The target is an ASCH domain-containing protein from a bacterium.

Target sequence: MPHNAPVRNPLDLSMGRFKEIETRSWKTNFTGRVAVHASKGFPKWAREFAEAERALGRIPARLPFGAIIGFVTIIGMRMTDDLAPQITAIEKLYGDYSPGRWGWMLCDAEPFPDNRIIPCRGSLGLWNVPAELGLRE

Starting binder, a designed miniprotein: DEDESDSEKARRTWRLMKRDMKHFVRDALRLIRQLQRASEGEKRRIKRKIRRLFEKFRREMRALDFNTSDVDDLLEDWIEAVNKM

Structures and outcomes here are all computed, not measured: whether a change helps or hurts binding is a call based on how a structure prediction model rates the interface it builds.

The first variant carries M17R + K18M + M21Y, all on the binder's helix 1. In the starting design, the first incumbent, Met17 packs on the target's Lys92 and Met21 on its Leu93, while Lys18 has no lasting contact. The model expects binding about as strong as before, so the incumbent stays. Arg17 moves to the target's Leu93, Met18 reaches Trp45 and Leu93, and Tyr21 touches Trp45, Phe49 and Leu93. The new side chains suit this greasy, aromatic patch, but probably add little to what was already there.

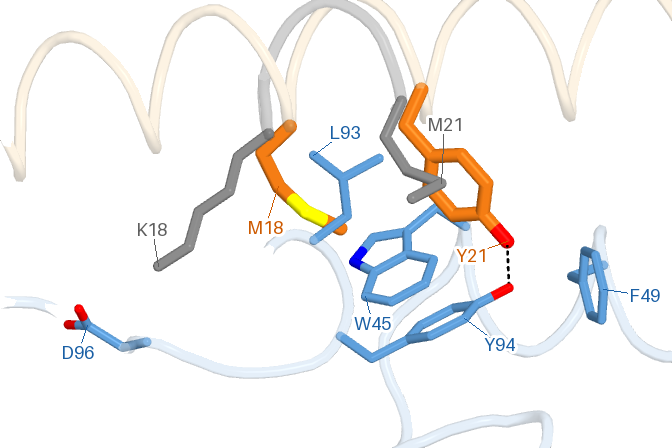
Close-up of M21Y and K18M, with the old side chains gray, the new ones orange and the target's residues, including Trp45, Phe49 and Leu93, blue. Only one of the repeated predictions is pictured each time, with dashes for its possible hydrogen bonds; the text counts only contacts that most of the models share.

The next variant combines K18N + K22M on helix 1 with L74V on helix 3. Lys18 is still idle, Lys22 lies against the target's Trp45, and Leu74 packs on its Phe49. This variant is expected to be a weaker binder, and the incumbent stays. Asn18 finds no partner, Met22 keeps Trp45, and Val74 trades Phe49 for Ile90. Valine is smaller than leucine, which may cost some packing, but the three substitutions are not separated.

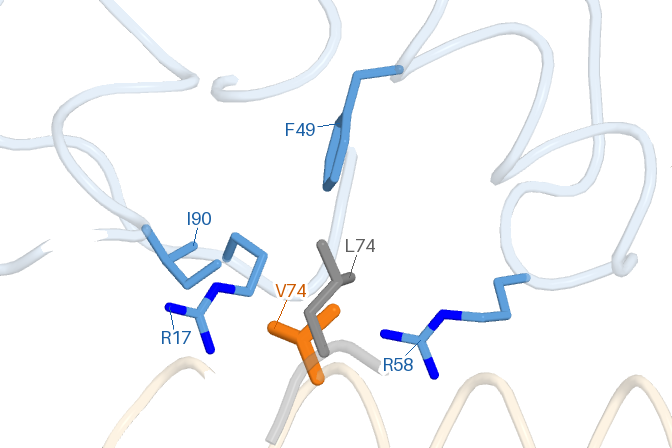
Close-up of L74V beside the target's Phe49, Arg58 and Ile90.

Now take K18L + R33M + D70T. Arg33, on helix 1, forms a salt bridge with the target's Glu51. Asp70, on helix 3, hydrogen-bonds to Thr88 and to the backbone of Ile90. Lys18 has no partner. By the model, this variant is less likely to bind, so it is set aside. Leu18 gains Trp45 and Leu93, but Met33 only grazes Ala55, Thr70 ends up against the target's Met15, and the whole binder shifts. Losing a charge that pairs with Glu51 and the anchoring by Asp70 probably hurts, in shares that cannot be divided.

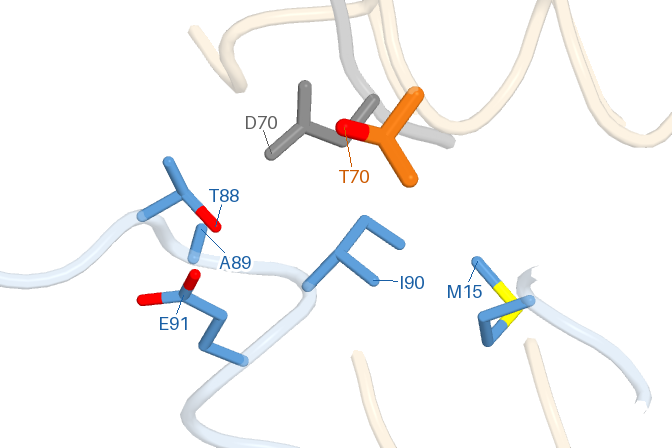
Close-up of D70T near the target's Met15, Thr88, Ala89 and Ile90.

The fourth variant is A10Q + K22D + D77S. Ala10 touches nothing lasting, Lys22 packs on the target's Trp45, and Asp77, on helix 3, makes a salt bridge with Arg58. The predicted binding is essentially unchanged, and the incumbent stands. Gln10 brushes Pro99, Asp22 still rests on Trp45, and Ser77 keeps a hydrogen bond to Arg58. A polar group at 77 may be enough here, with no need for a full charge.

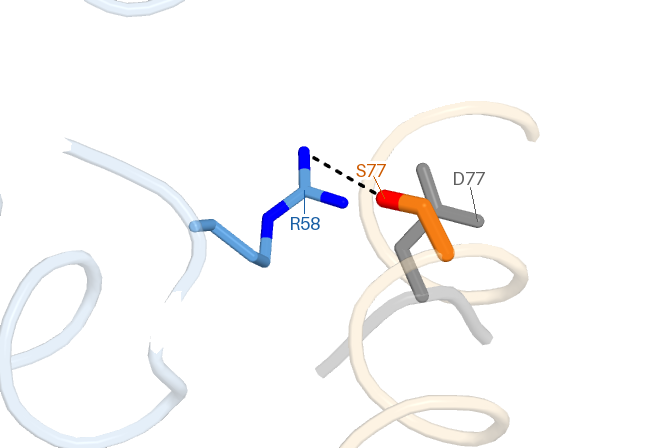
Close-up of D77S facing the target's Arg58.

Next comes L29D + V71I + M85Q. Leu29, midway along helix 1, packs on the target's Glu48, Glu51 and Ala52. Val71 and Met85 make only light contacts, the first with Ile90 and the second with Ala55 and Leu56. The model marks this variant as the weaker binder, so nothing carries forward. Asp29 keeps only Glu48, Ile71 settles on Ala89, and Gln85 does what Met85 did. An acid placed among the target's acids is likely to be repelled, which makes L29D the natural suspect, though not a proven one.

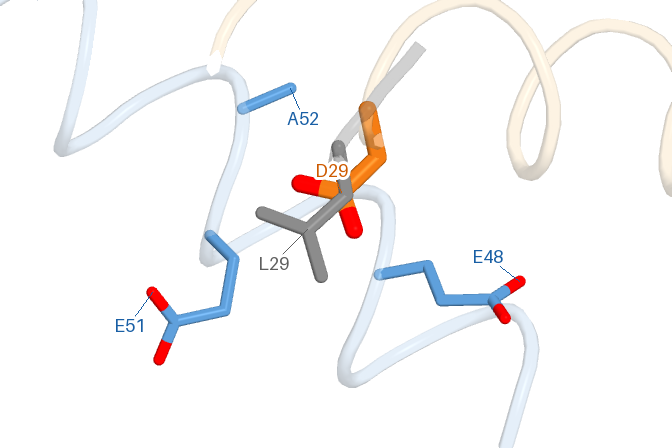
Close-up of L29D beside the target's Glu48, Glu51 and Ala52.

R26L + D70Y + D77A follows. Arg26 lightly touches the target's Glu48, Asp70 holds Thr88 and the Ile90 backbone, and Asp77 pairs with Arg58. This variant is far less likely to bind, by the model, and the incumbent stays. The model no longer places the binder with confidence, so there are no new contacts to read. Tyrosine is much bulkier than aspartate and lacks its charge, a plausible problem at 70, but the other two substitutions may contribute.

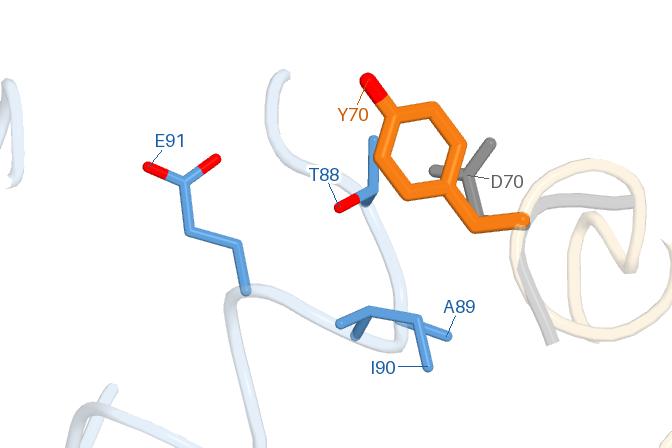
Close-up of D70Y near the target's Thr88, Ala89, Ile90 and Glu91.

The next variant, S7A + M61I + F66V, works at the edges. Ser7 brushes the target's Pro99, while Met61, on helix 2, and Phe66, in the loop after it, have no lasting contact. The expected strength does not move, and neither does the incumbent. Ala7 packs on Pro99, Ile61 stays idle, and Val66 grazes Ala89. Small hydrophobic swaps at the rim probably have little to gain or lose.

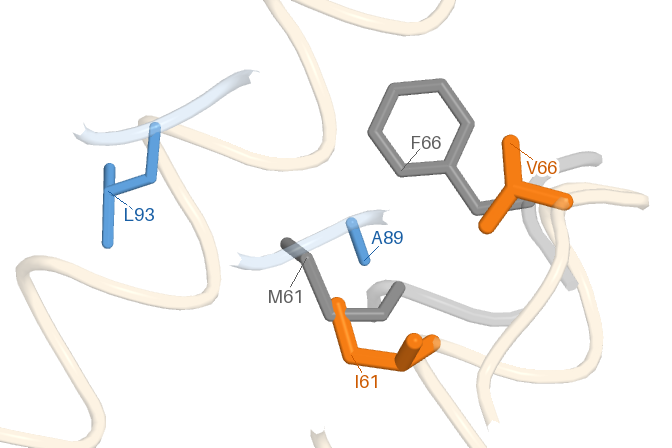
Close-up of F66V and M61I near the target's Ala89 and Leu93.

R11V + L29N + R33K returns to helix 1. Arg11 packs on the target's Pro99, Leu29 on Glu48, Glu51 and Ala52, and Arg33 pairs with Glu51. The model sees a binder as good as the incumbent but no better, so the incumbent is kept. Val11 loses its contact. Asn29 hydrogen-bonds to Glu51 and to the backbone of Ala52, and Lys33 preserves the salt bridge. Asparagine is polar but uncharged, so it can probably sit among acids where aspartate may not.

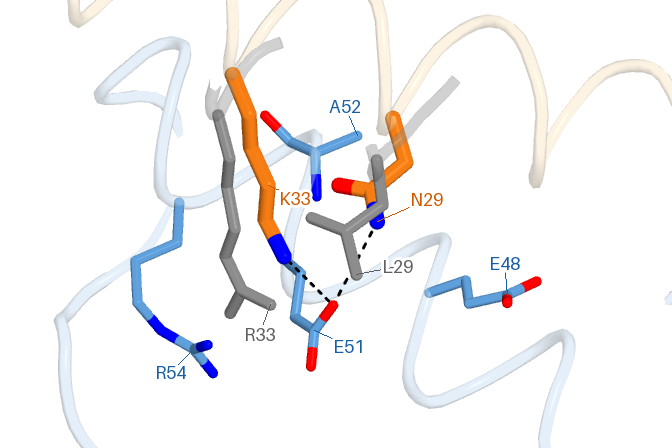
Close-up of L29N and R33K beside the target's Glu48, Glu51 and Ala52.

In M21N + L29H + L74E, Met21 starts on the target's Leu93, Leu29 on Glu48, Glu51 and Ala52, and Leu74 on Phe49. Again the prediction is level with the incumbent, which remains. Asn21 barely reaches Leu93, and His29 hydrogen-bonds to Glu53. Glu74 hydrogen-bonds to Thr88 but lies close to Glu91, a like charge. The binder also shifts, with contacts gained and lost along helix 1, so these gains and losses may simply offset one another.

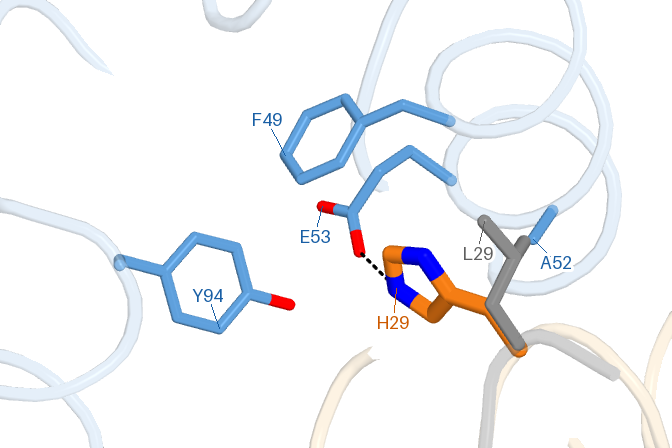
Close-up of L29H, with the old binder laid onto the new pose, near the target's Phe49, Ala52 and Glu53.

S7E + W14Y + K18L comes next. Trp14 packs on the target's Lys92 and on the loop residues Asp96, Tyr97 and Ser98. Ser7 brushes Pro99, and Lys18 is idle. The variant is neither more nor less likely to bind, by the model, and the incumbent holds. Tyr14 touches the same region more lightly, Glu7 sits near the target's Asp81, a like charge, and Leu18 finds nothing. Tyrosine is smaller than tryptophan but still aromatic, which may be why so little changes.

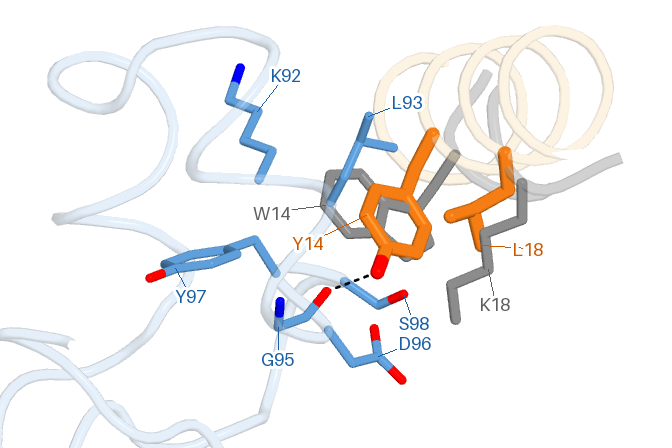
Close-up of W14Y and K18L near the target's Lys92, Asp96, Tyr97 and Ser98.

A10V + D77P + A81S puts two substitutions on helix 3. Ala10 is idle, Asp77 pairs with the target's Arg58, and Ala81 packs on Leu56. The computed binding is on a par with the incumbent's, so there is no replacement. Val10 packs on Pro99, Pro77 still touches Arg58 without the salt bridge, and Ser81 stays on Leu56. Asp70 loses its hydrogen bonds to Thr88 and the Ile90 backbone, and the contacts do not explain why that costs nothing here.

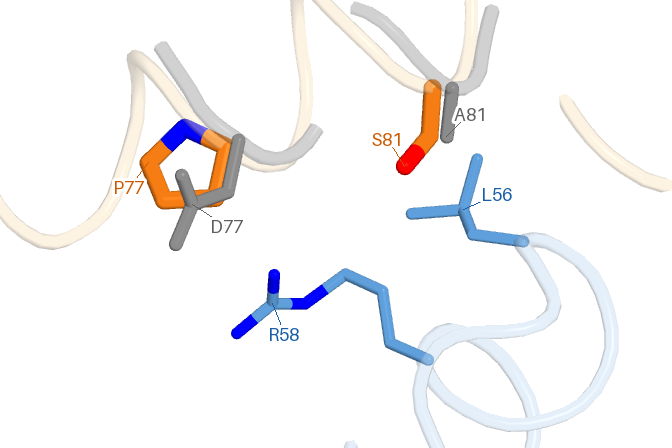
Close-up of D77P and A81S beside the target's Leu56 and Arg58.

Then R11I + M61Q + W78Y. Arg11 packs on the target's Pro99 and Met61 is idle. Trp78, on helix 3, covers Phe49, Ala52, Glu53, Leu56 and Arg58 and hydrogen-bonds to Glu53. The variant is predicted to match the incumbent, not beat it. Ile11 keeps Pro99, and Gln61 grazes Ala89. Tyr78 keeps the hydrogen bond to Glu53 and its contacts with Leu56 and Arg58. Another large aromatic that can also hydrogen-bond probably does much of tryptophan's job.

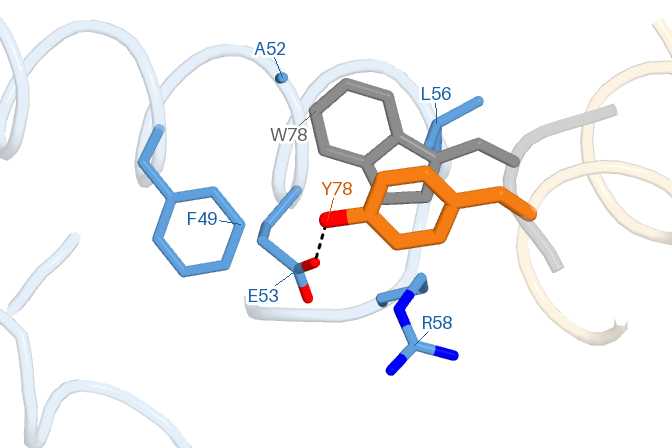
Close-up of W78Y among the target's Phe49, Ala52, Glu53, Leu56 and Arg58.

W14R + Q36I + W78N changes both tryptophans. Trp14 covers the target's Lys92 and nearby loop, Gln36 packs on Ala55, and Trp78 makes the broad contact just described. This is expected to be a much weaker binder, and the incumbent stays. The model cannot settle on a placement, so no new contacts can be read. Asparagine is far smaller than tryptophan and not aromatic, so W78N may well matter, but the variant does not isolate it.

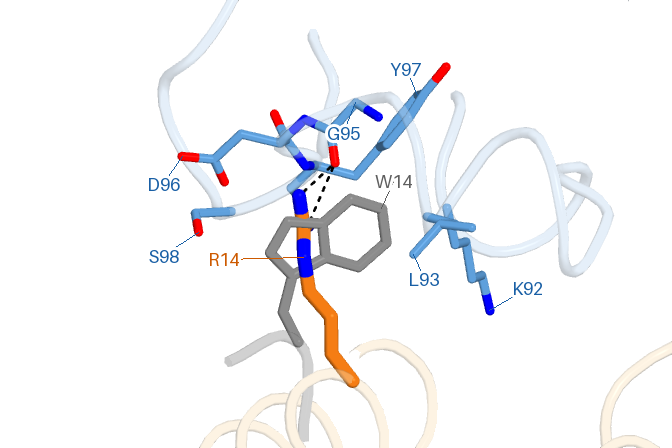
Close-up of W14R near the target's Lys92, Leu93, Asp96 and Tyr97.

R11G + K18M + D70E tests a subtler change at 70. Arg11 packs on the target's Pro99, Lys18 is idle, and Asp70 holds Thr88 and the Ile90 backbone. The model expects weaker binding, and the incumbent is retained. Gly11 touches nothing and Met18 only brushes Lys92. Glu70 keeps Thr88 but loses Ile90. Glutamate has the same charge as aspartate but is longer, so size may matter at 70 as well as charge.

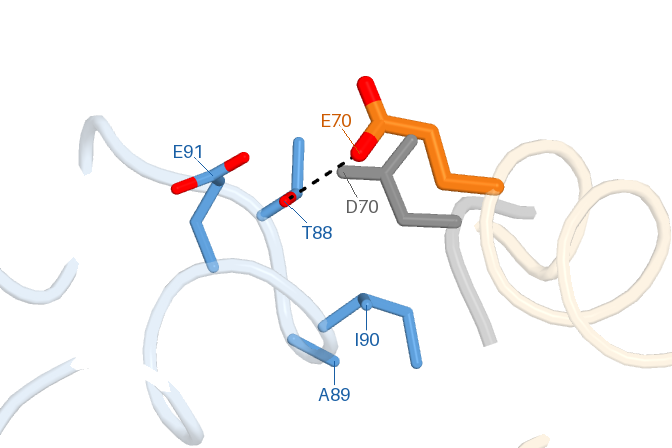
Close-up of D70E near the target's Thr88, Ala89 and Ile90.

W14R + M17E + M21H rewrites one stretch of helix 1. Trp14 packs on the target's Lys92, Asp96, Tyr97 and Ser98, Met17 on Lys92, and Met21 on Leu93. This variant is expected to be a stronger binder and becomes the incumbent. Arg14 has no lasting contact, Glu17 grazes Lys92, and His21 stays on Leu93. Elsewhere Phe24 gains Leu93 and Met61 gains Ala89, while Leu74 gives up Phe49. The contacts do not clearly explain the gain. They do show that W14R can belong to a favored design.

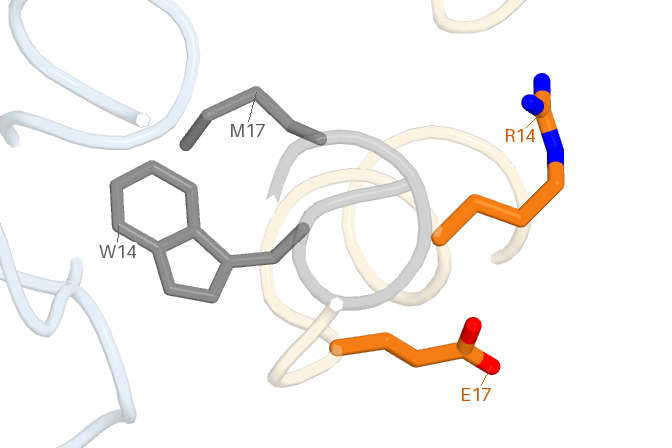
Close-up of W14R and M17E, with the old binder laid onto the new pose; no target residue is close enough to be drawn.

Building on that, D1N + E17M + L74R restores methionine at 17. Asp1 is idle at the binder's start, Glu17 barely meets the target's Lys92, and Leu74 packs on Phe18 and Ile90. By the model, this variant is more likely to bind, and it takes over as the incumbent. Asn1 stays idle, and Met17 packs on Ala89, Lys92 and Leu93. Arg74 touches Phe49 and Ile90 and hydrogen-bonds to Tyr94. Lys18, unchanged, now hydrogen-bonds to the backbone of Leu93 and Gly95. Arginine's long, polar-tipped side chain probably suits this mixed surface, though credit is shared.

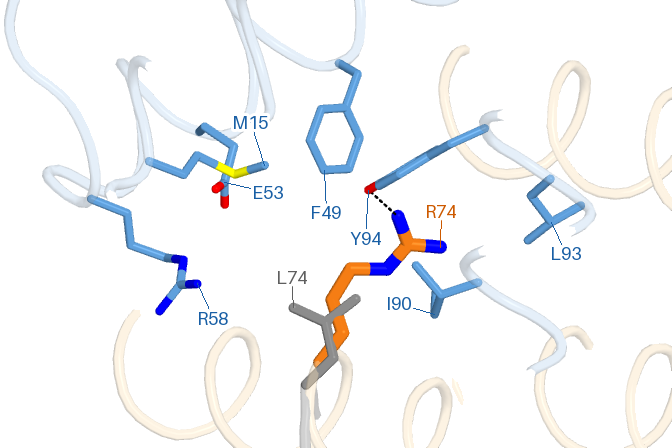
Close-up of L74R near the target's Phe49, Ile90 and Tyr94.

Q36E + D65P + S69G follows. Gln36 packs on the target's Ala55, Asp65, in the loop before helix 3, forms a salt bridge with Lys92, and Ser69 is idle. The prediction again favors the variant as the stronger binder, and it becomes the incumbent. Glu36 stays on Ala55, while Pro65 and Gly69 have no lasting contact. Phe66 now packs on Ala89 and Lys92, and His21 adds Tyr94. These gains may make up for the lost salt bridge, but which substitution brings them is unknown.

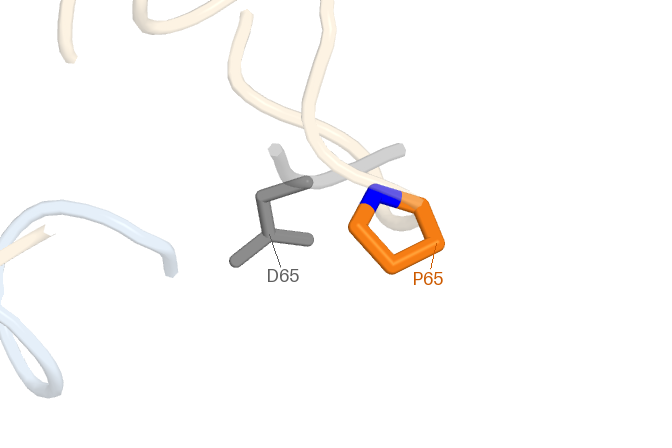
Close-up of D65P, with the old binder laid onto the new pose; no target residue is close enough to be drawn.

V25A + R26K + P65D starts from there. Val25, on helix 1, packs on the target's Glu48 and Phe49, Arg26 brushes Glu48, and Pro65 is idle. The variant is expected to bind far more weakly, so the incumbent stays. Ala25 still touches Glu48 and Phe49, Lys26 packs on Glu48, and Asp65 regains its salt bridge with Lys92. Lys18, however, loses its hydrogen bonds to the backbone of Lys92, Leu93 and Gly95. That loss may matter more than the regained charge pair, though its cause is not isolated.

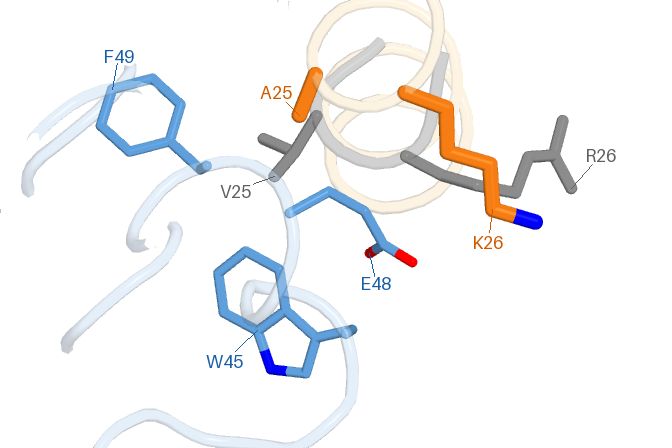
Close-up of V25A and R26K beside the target's Trp45, Glu48 and Phe49.

S7A + V25A + K47R repeats the change at 25 in different company. Val25 packs on the target's Glu48 and Phe49, while Ser7 and Lys47, the latter on helix 2, have no lasting contact. Here too the model calls the variant a much weaker binder, and the incumbent stands. Ala7 and Arg47 remain idle, Ala25 keeps Glu48 but not Phe49, and Lys18 loses the same backbone hydrogen bonds. V25A is the one substitution shared with the previous variant, so alanine's smaller side chain is the likeliest culprit.

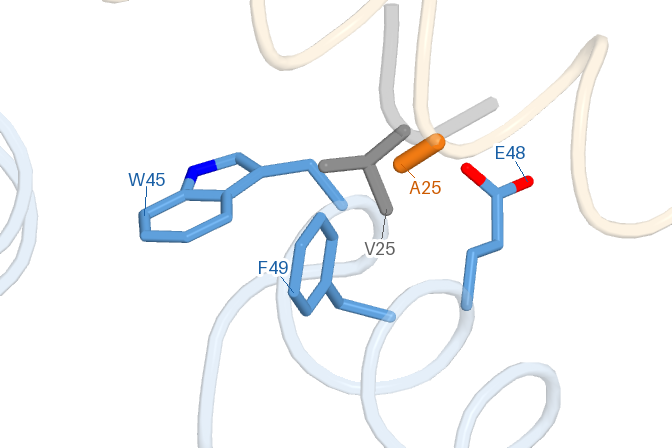
Close-up of V25A beside the target's Trp45, Glu48 and Phe49.

The overall best is therefore the variant with Q36E + D65P + S69G, built on the two gains before it. It is expected to be a much stronger binder than the starting design.

Final binder: NEDESDSEKARRTRRLMKRDHKHFVRDALRLIRQLERASEGEKRRIKRKIRRLFEKFRREMRALPFNTGDVDDRLEDWIEAVNKM

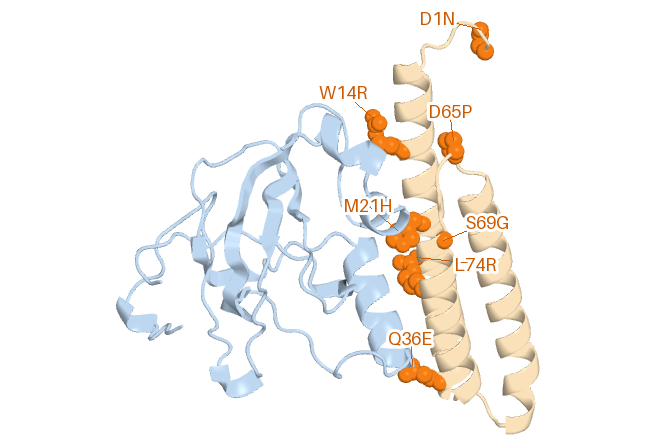
The whole final complex, with the target pale blue, the binder pale orange and the side chains that differ from the start shown as orange spheres.

What does this target want from a binder? The predictions favor a helix 1 that lays hydrophobic side chains along the target's Trp45, Glu48, Phe49 and Leu93. Val25 looks important, since both variants that shrink it to alanine fall far behind. Position 29 accepts leucine, asparagine or histidine, but aspartate is best avoided near Glu48 and Glu51. At 33, a positive charge to pair with Glu51 is favored, and lysine serves as well as arginine.

On helix 3, the predictions favor keeping Asp70, which meets Thr88 and Ile90. Threonine, tyrosine and glutamate all appear in weaker variants, though always with other changes. Position 78 wants a large aromatic, and asparagine there is a risk. Arginine at 74 appears in a favored design and reaches Tyr94. Lys18 does most when it can bond to the backbone from Lys92 to Gly95.

Other positions are forgiving. Position 14 need not be aromatic, 11 tolerates valine or isoleucine, and 77 tolerates serine or proline. The predictions favor spending changes there before disturbing Val25, Asp70 or Trp78.